# Mutating an antibody against a glutaredoxin domain-containing protein

The surface covered by this antibody ran across several loops and two helices of its target, a glutaredoxin domain-containing protein. It included a loop with a methionine and two glycines, an aromatic patch formed by a tryptophan and a tyrosine, and a helix that presented an arginine, an aspartate and an isoleucine.

Target sequence: MKKVSIYSTPWCVYCKMAKKFFEANKINFEEHDVASDAKSRDEMIKKTGQMGVPVIDVGGKIVIGFDQLKLKELLGLK

Starting antibody Fv, with its heavy-chain and light-chain variable domains: VH: EVQLQQSGAELVRPGALVKLSCKASGFTFTSYFIHWVKQRPEQGLELIGWIYPKTGLTIYDPKFQDKASITADTSSNTAYLQLSSLTSEDTAVYYCARDDFGYLGYWGQGTTLTVSS VL: DIKMTQSPSSMSASLGESVTITCKASRDIYANVSWYQQKPWKSPKTLIYYASNLEDGVPSRFSGSGSGQDYSLTISSLESDDTATYYCLQLLSIYGTFGSGTKLELK

Co-folded model of the target and the binder:
Amino acid sequence: MKKVSIYSTPWCVYCKMAKKFFEANKINFEEHDVASDAKSRDEMIKKTGQMGVPVIDVGGKIVIGFDQLKLKELLGLK
Amino acid sequence: EVQLQQSGAELVRPGALVKLSCKASGFTFTSYFIHWVKQRPEQGLELIGWIYPKTGLTIYDPKFQDKASITADTSSNTAYLQLSSLTSEDTAVYYCARDDFGYLGYWGQGTTLTVSS
Amino acid sequence: DIKMTQSPSSMSASLGESVTITCKASRDIYANVSWYQQKPWKSPKTLIYYASNLEDGVPSRFSGSGSGQDYSLTISSLESDDTATYYCLQLLSIYGTFGSGTKLELK
Repeated sequence: MKKVSIYSTPWCVYCKMAKKFFEANKINFEEHDVASDAKSRDEMIKKTGQMGVPVIDVGGKIVIGFDQLKLKELLGLK
Repeated sequence: EVQLQQSGAELVRPGALVKLSCKASGFTFTSYFIHWVKQRPEQGLELIGWIYPKTGLTIYDPKFQDKASITADTSSNTAYLQLSSLTSEDTAVYYCARDDFGYLGYWGQGTTLTVSS
Repeated sequence: DIKMTQSPSSMSASLGESVTITCKASRDIYANVSWYQQKPWKSPKTLIYYASNLEDGVPSRFSGSGSGQDYSLTISSLESDDTATYYCLQLLSIYGTFGSGTKLELK
């Protein structure tokens, strides 16, 4: 089972959509609020070079934004 | 009260080097990215780059990579923009701004740089 | 890099009217857009963050919307104080990009 992490902010609509997508597909995930957790913010930037959310890490593979097709591919969903 | 206090206006010759400052107060300086923004006379806004003062990580728009150097001094809560090999194209107002985790929530008052022969 | 195409470049409108300013990103930016107001000789002021969230102290006649590549700022019930230049900014990529600005004048 691949580890899934999402980097998010409280006001990010696409982050909320991504979390609902994970819940609907029974995908466990860790959430990192980059607006309140400096360590998570630093990790996101170091991993991706991106400042914008959502950033989703599927077993070490980074997805920038809520790209459903890419997430389905990485998670083996139909 | 969050404040970004920028250094005063500069009048410099072509070919010179200048270092502009942005002193932060009212917040934890090391917890926020600081962006530098250029605005030429009667022109729009351009992002130059940013620094994360906690780690010193800096990033530049490629257009400014050979022009600008961004640094920070955490002991004085001050960010700096150094511009080298100045030309008339560098005549502009320069702003510093605090990144509030995805948008520029607070702005300095701007520093006018005039490059004149 | 991500290009932000802002339109119109300038516009005139009357007190009480509603106007809409648009920004189109060169790719999806997942609402990583903010809007700024700049009056002559002044620093920009934040209006809207993350596409649709109103910054504290900004009148509710300002609103933002959009998704994907297409975002807009709407100013309803225009007041004389709204004469300014407006900019969008994307901060999805590592060194963000401003739109070219929209100068709004009241008739």

Every structure and outcome here was computed, not measured, with each mutation's effect inferred from how a structure prediction model rated the interface. A script chose the mutations, and each variant was built from and compared with the template, the best design so far. Numbering is sequential along each chain and follows no antibody scheme.

## Light-chain Tyr30 to Phe

Changing light-chain Tyr30 to Phe, in CDR-L1, was disfavored by the calculation, and the starting design remained the template. The tyrosine had rested against target Tyr14, Gly65 and Phe66. Phenylalanine lacks only the hydroxyl, yet the variant could not be placed reliably on the target, leaving no new contacts to explain the result.

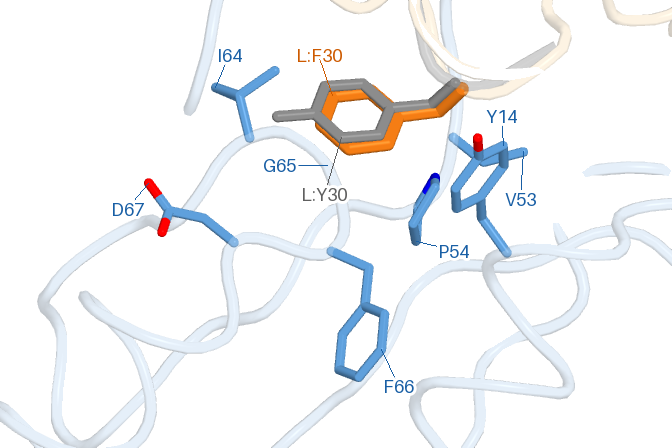
Light-chain Tyr30 to Phe, overlaid on the earlier design's pose, with the old side chain gray, the new one orange and target residues, including Tyr14, Gly65 and Phe66, blue. These views use one predicted model apiece and draw its polar contacts as dashes; only those that persist from model to model count as bonds in the text.

## Light-chain Tyr50 to Ser and Ile94 to Arg

Light-chain Tyr50 to Ser and Ile94 to Arg were together strongly favored, and both entered the template. In CDR-L2, the tyrosine had lain against target Trp11, Cys12 and Val53 and hydrogen-bonded to the Val53 backbone. Serine only grazed target Trp11, Cys12 and Val13. In CDR-L3, isoleucine's contact with target Gly49 gave way to a hydrogen bond from arginine to the target's Thr48 backbone.

Elsewhere, target Asp42 gained a hydrogen bond with heavy-chain Tyr52 and a salt bridge with heavy-chain Lys54, while heavy-chain His35 left target Met51. Removing a bulky ring may have let the antibody settle differently, but neither mutation could be credited alone.

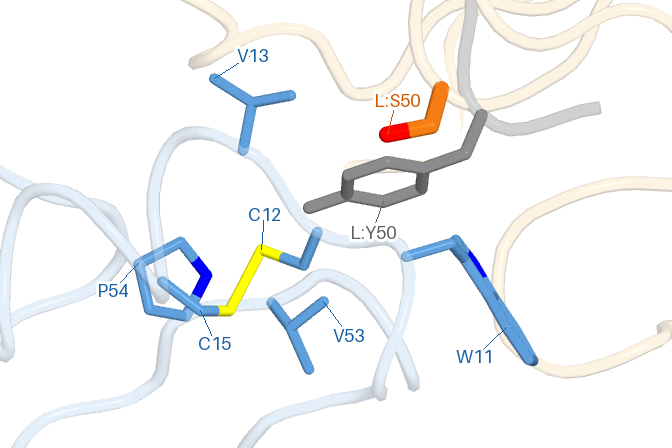
Light-chain Tyr50 to Ser beside target Trp11, Cys12, Val13 and Val53.

## Heavy-chain Lys54 to Ser

The calculation disfavored heavy-chain Lys54 to Ser, so lysine stayed in CDR-H2. Its packing and salt bridge with target Asp42 were reduced to a hydrogen bond from serine. Heavy-chain Tyr52 picked up contacts with target Arg41, but these apparently did not make up for losing a long, positive side chain beside the aspartate.

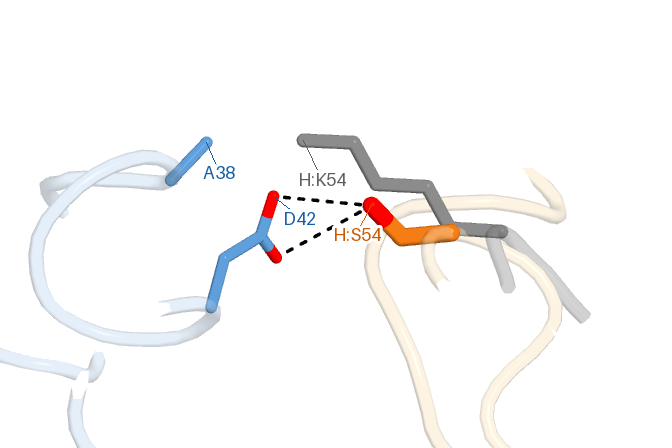
Heavy-chain Lys54 to Ser near target Ala38 and Asp42.

## Heavy-chain Phe101 to Leu

Heavy-chain Phe101 to Leu, in CDR-H3, was disfavored and set aside. The ring had touched target Trp11, Ala35, Arg41 and Met51, and leucine kept all but Met51. Despite gains elsewhere, including a hydrogen bond from light-chain Ser50 to target Trp11, the smaller side chain probably filled this broad site less well.

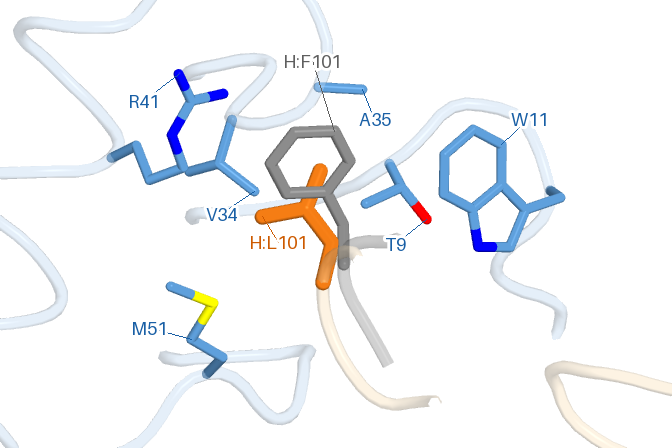
Heavy-chain Phe101 to Leu among target Trp11, Ala35, Arg41 and Met51.

## Light-chain Ala31 to Leu

The variant carrying light-chain Ala31 to Leu was strongly disfavored and was dropped. Leucine kept alanine's contact with target Tyr14 and added Val13, but the hydrogen bond between the light-chain Gly68 backbone and target Tyr14 disappeared. The extra bulk may have disturbed a close fit between CDR-L1 and this helix.

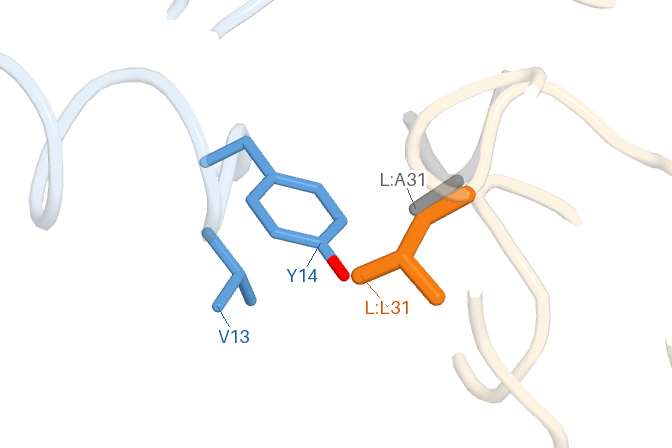
Light-chain Ala31 to Leu with target Val13 and Tyr14.

## Light-chain Leu92 to Met

The calculation was essentially indifferent to light-chain Leu92 to Met, and the template kept leucine. Leucine had packed against target Gly52 and Ile64. Methionine lost Ile64 but made backbone-to-backbone hydrogen bonds with target Met51 and Gly52. Heavy-chain Phe33 and His35 gained packing, while target Asp42 lost its hydrogen bond and salt bridge to CDR-H2. The gains and losses seemed to cancel.

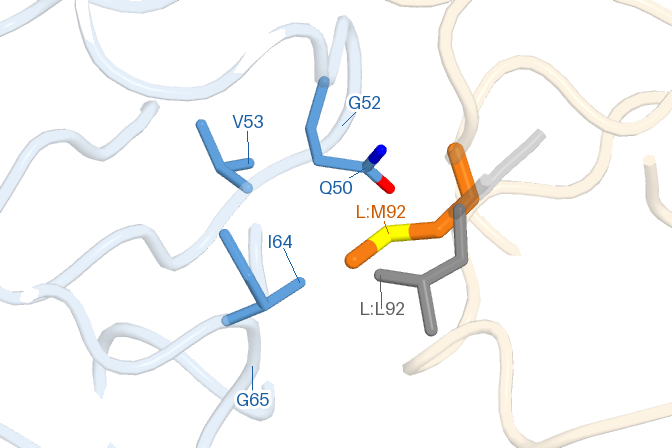
Light-chain Leu92 to Met near target Gln50, Gly52 and Ile64.

## Heavy-chain Asp100 to Asn and light-chain Tyr49 to Phe

Pairing heavy-chain Asp100 to Asn with light-chain Tyr49 to Phe was disfavored, and neither was kept. One removed a charge from CDR-H3, the other a hydroxyl from the framework. Asparagine brushed target Trp11 as aspartate had, and phenylalanine leaned on it as tyrosine had, so the contacts did not explain the decline.

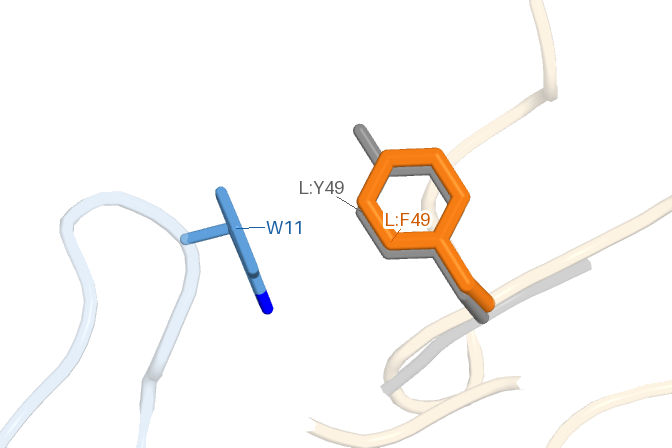
Light-chain Tyr49 to Phe beside target Trp11.

## Heavy-chain Trp50 to Leu

Heavy-chain Trp50 to Leu was disfavored by the calculation, leaving the template unchanged. The CDR-H2 tryptophan had covered target Gly49, whereas leucine found no lasting contact. Glycine leaves its backbone accessible to a flat ring, and leucine was probably too short to reach it.

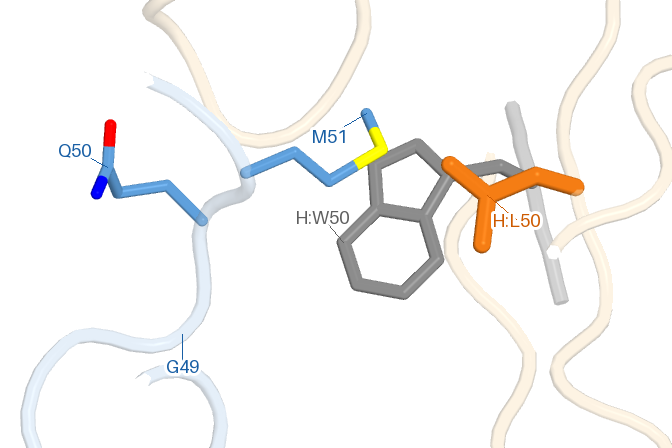
Heavy-chain Trp50 to Leu with target Gly49, Gln50 and Met51.

## Heavy-chain Asp99 to Ile and light-chain Tyr30 to Lys

Heavy-chain Asp99 to Ile, combined with light-chain Tyr30 to Lys, was strongly disfavored, and both were discarded. The aspartate had skimmed target Met51, and the tyrosine had met target Tyr14, Gly65 and Phe66. The pair removed a negative charge and added a positive one, but the model found no dependable arrangement for the complex, and either mutation could have been responsible.

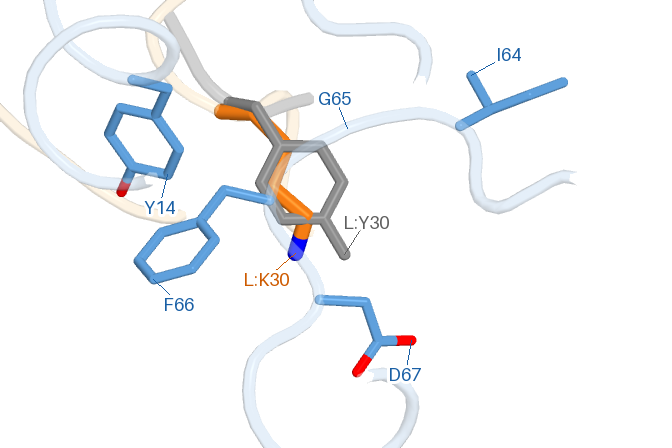
Light-chain Tyr30 to Lys with target Tyr14, Gly65, Phe66 and Asp67.

## Heavy-chain Phe33 to Leu

The calculation favored heavy-chain Phe33 to Leu, in CDR-H1, and this variant became the template. Phenylalanine had contacted target Ile45 and Met51, while leucine held only Met51. A smaller hydrophobic side chain may have fitted more comfortably beside the methionine, although no new contact accounted for the gain.

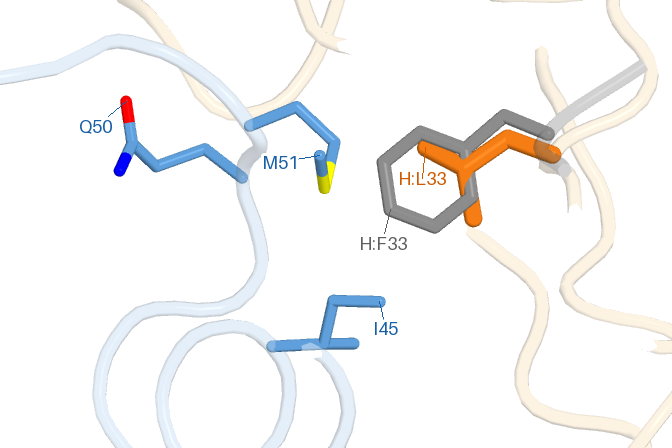
Heavy-chain Phe33 to Leu near target Ile45, Gln50 and Met51.

## Heavy-chain Lys54 to Arg

Heavy-chain Lys54 to Arg came out roughly neutral, so lysine was retained. Arginine reproduced both the packing and the salt bridge with target Asp42. Set beside the serine variant, this suggested that length and positive charge mattered more than which basic residue supplied them.

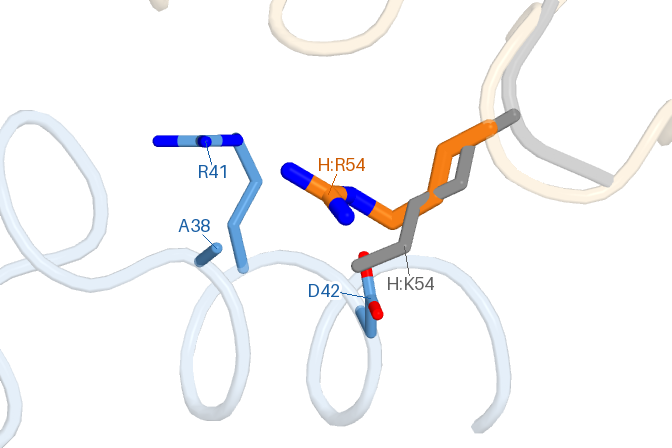
Heavy-chain Lys54 to Arg beside target Ala38, Arg41 and Asp42.

## Heavy-chain Gly102 to Phe

Mutating heavy-chain Gly102 to Phe was strongly disfavored, and glycine stayed in CDR-H3. It had only just reached target Met51, whereas the ring pressed against target Val34, Met44, Gly52 and Val53. The added contact may have come at the price of crowding the target's methionine loop or straining the antibody's own backbone.

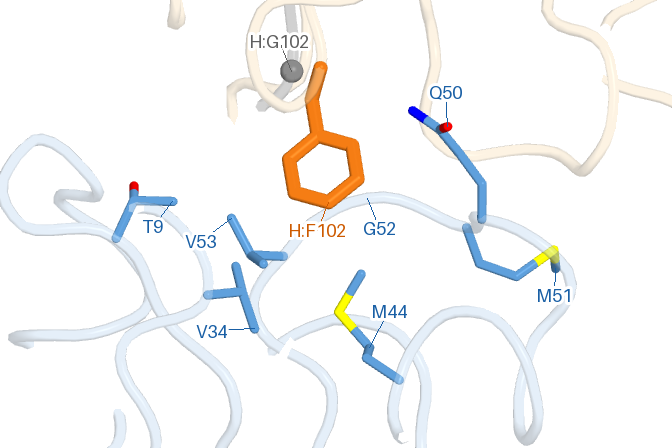
Heavy-chain Gly102 to Phe among target Val34, Met44, Met51, Gly52 and Val53.

## Heavy-chain Ile59 to Tyr

With heavy-chain Ile59 to Tyr, the design was strongly disfavored, and the template stood. Isoleucine had made glancing contact with target Gly49, and tyrosine packed against it. That alone did not explain so large a drop, though this part of CDR-H2 may have lacked room for a ring.

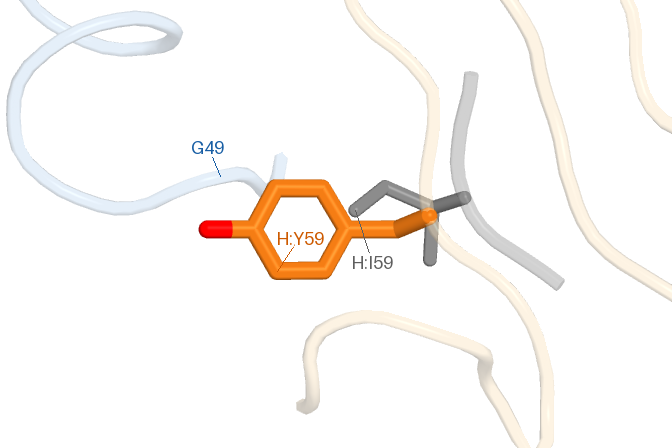
Heavy-chain Ile59 to Tyr next to target Gly49.

## Light-chain Tyr49 to Lys

The calculation strongly disfavored light-chain Tyr49 to Lys, which was not carried forward. Both side chains lay against target Trp11, so the difference was presumably chemical. Lysine can pair well with tryptophan, but here a flexible, charged chain seemed a poor substitute for a neutral ring.

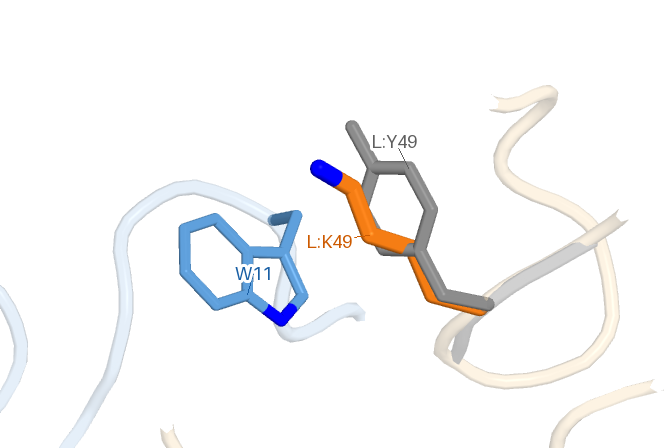
Light-chain Tyr49 to Lys beside target Trp11.

## Light-chain Asp28 to Leu and Tyr30 to Ala

Light-chain Asp28 to Leu and Tyr30 to Ala together made little difference to the calculation, and neither was adopted. Leucine lost aspartate's faint contact with target Tyr14, and alanine kept only target Gly65 from the tyrosine's partners. Light-chain Asn32 also let go of target Gly52 and Val53, and light-chain Tyr49 left target Trp11.

In apparent compensation, heavy-chain Ser31 gained a hydrogen bond to target Arg41, and heavy-chain Leu33 and Trp50 reached target Ile45.

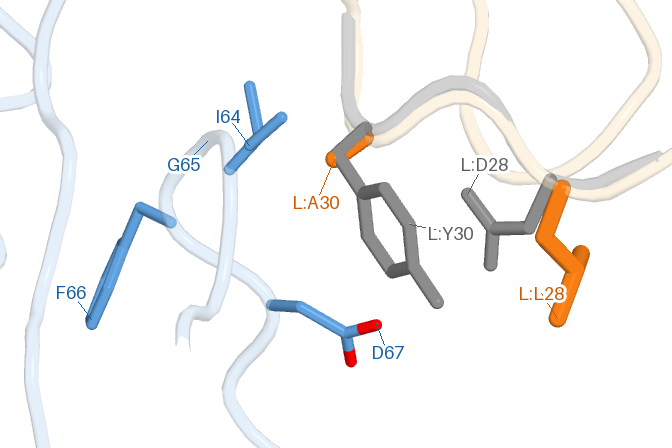
Light-chain Tyr30 to Ala and Asp28 to Leu near target Ile64, Gly65, Phe66 and Asp67, with the old binder overlaid on the new pose.

## Heavy-chain Asp100 to Val and light-chain Tyr30 to Leu

The combination of heavy-chain Asp100 to Val and light-chain Tyr30 to Leu was strongly disfavored and left behind. Valine lost aspartate's slight touch on target Trp11, while leucine kept target Gly65 and Phe66 and traded Tyr14 for Asp67. The shifts elsewhere matched those of the preceding, neutral variant, so they did not explain the drop. Both variants that removed heavy-chain Asp100 were disfavored, hinting that its charge mattered, but it was never changed alone.

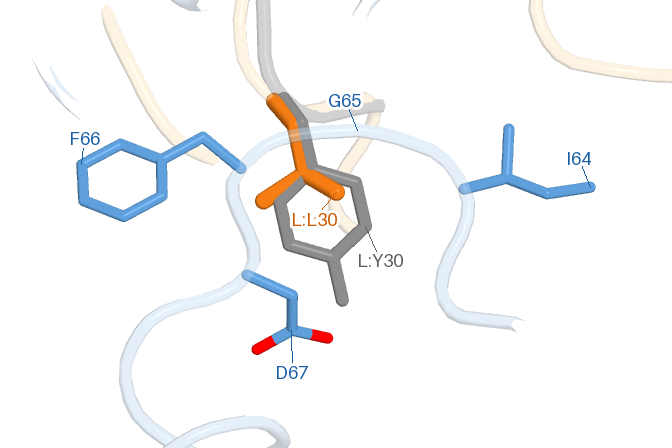
Light-chain Tyr30 to Leu near target Gly65, Phe66 and Asp67, with the old binder superimposed on the new pose.

## Heavy-chain Tyr52 to Glu

Heavy-chain Tyr52 to Glu was strongly disfavored by the calculation, so tyrosine remained. It had hydrogen-bonded to target Asp42 and packed against both Asp42 and Ile45. Glutamate kept the Ile45 contact but put a negative charge close to the aspartate, making repulsion a likely cause.

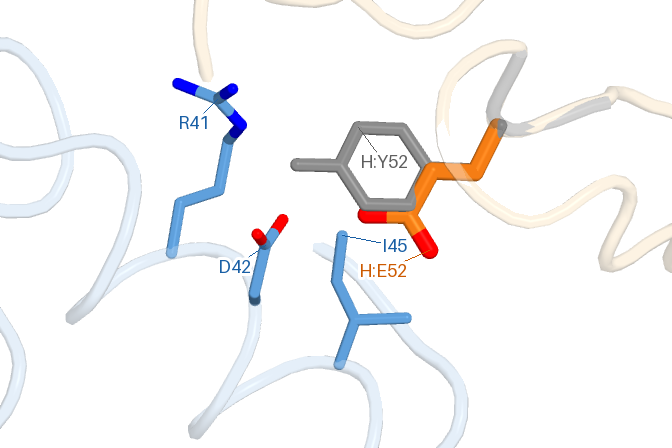
Heavy-chain Tyr52 to Glu with target Arg41, Asp42 and Ile45.

## Light-chain Asn32 to Lys

Light-chain Asn32 to Lys, in CDR-L1, was favored and joined the template. Asparagine had packed against target Gly52 and hydrogen-bonded to the Val53 backbone, whereas lysine only skirted target Gln50, Gly52, Val53, Ile64 and Gly65. Light-chain Tyr30 also left target Tyr14, Gly65 and Phe66.

Meanwhile, heavy-chain Ser31 gained a hydrogen bond to target Arg41, and heavy-chain Leu33 added target Ile45 and Gln50. The benefit may therefore have been indirect, arising from a shift that seated the heavy chain better.

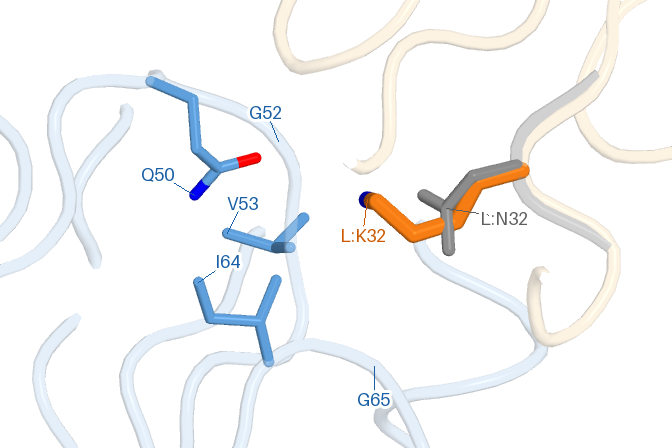
Light-chain Asn32 to Lys near target Gln50, Gly52, Val53 and Ile64, with the old binder overlaid on the new pose.

## The resulting design

The best design carried heavy-chain Phe33 to Leu and light-chain Asn32 to Lys, Tyr50 to Ser and Ile94 to Arg. The calculation strongly favored it over the start, and its interface was predicted with confidence.

Final sequences: VH: EVQLQQSGAELVRPGALVKLSCKASGFTFTSYLIHWVKQRPEQGLELIGWIYPKTGLTIYDPKFQDKASITADTSSNTAYLQLSSLTSEDTAVYYCARDDFGYLGYWGQGTTLTVSS VL: DIKMTQSPSSMSASLGESVTITCKASRDIYAKVSWYQQKPWKSPKTLIYSASNLEDGVPSRFSGSGSGQDYSLTISSLESDDTATYYCLQLLSRYGTFGSGTKLELK

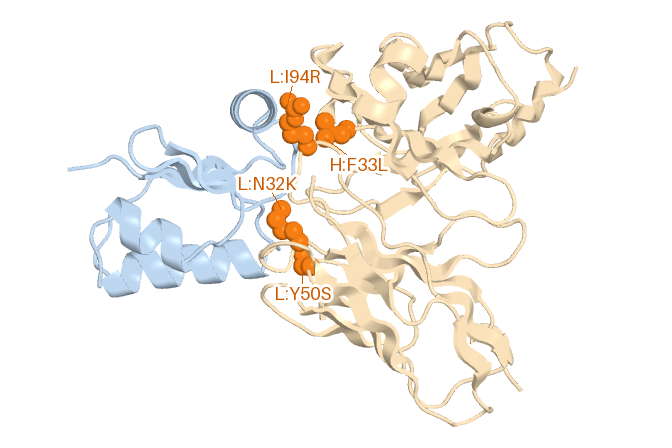
The whole final complex, with the target pale blue, the binder pale orange and the side chains that differ from the start as orange spheres.

## What this target wants from a binder

At the target's charged helix, the predictions favored complementary partners for Asp42: a hydrogen-bonding tyrosine at heavy-chain 52 and lysine or arginine at heavy-chain 54. Heavy-chain Ser31 supplied hydrogen bonds to target Arg41.

Around the methionine loop, they favored hydrophobic side chains of particular sizes. That meant leucine at heavy-chain 33 against target Met51, tryptophan at heavy-chain 50 over target Gly49, and phenylalanine at heavy-chain 101 spanning target Trp11 and Met51.

In the light chain, the predictions favored alanine at 31 against target Tyr14, lysine at 32, and serine at 50 with arginine at 94, a pair tested only together. Leucine and methionine served about equally at 92, and position 30 followed no simple rule.

The changes to avoid, by these predictions, were a negative charge beside target Asp42, lysine in place of light-chain Tyr49, and added bulk at light-chain 31 or heavy-chain 59 and 102. Each of those enlargements made more contact with the target, yet each was strongly disfavored.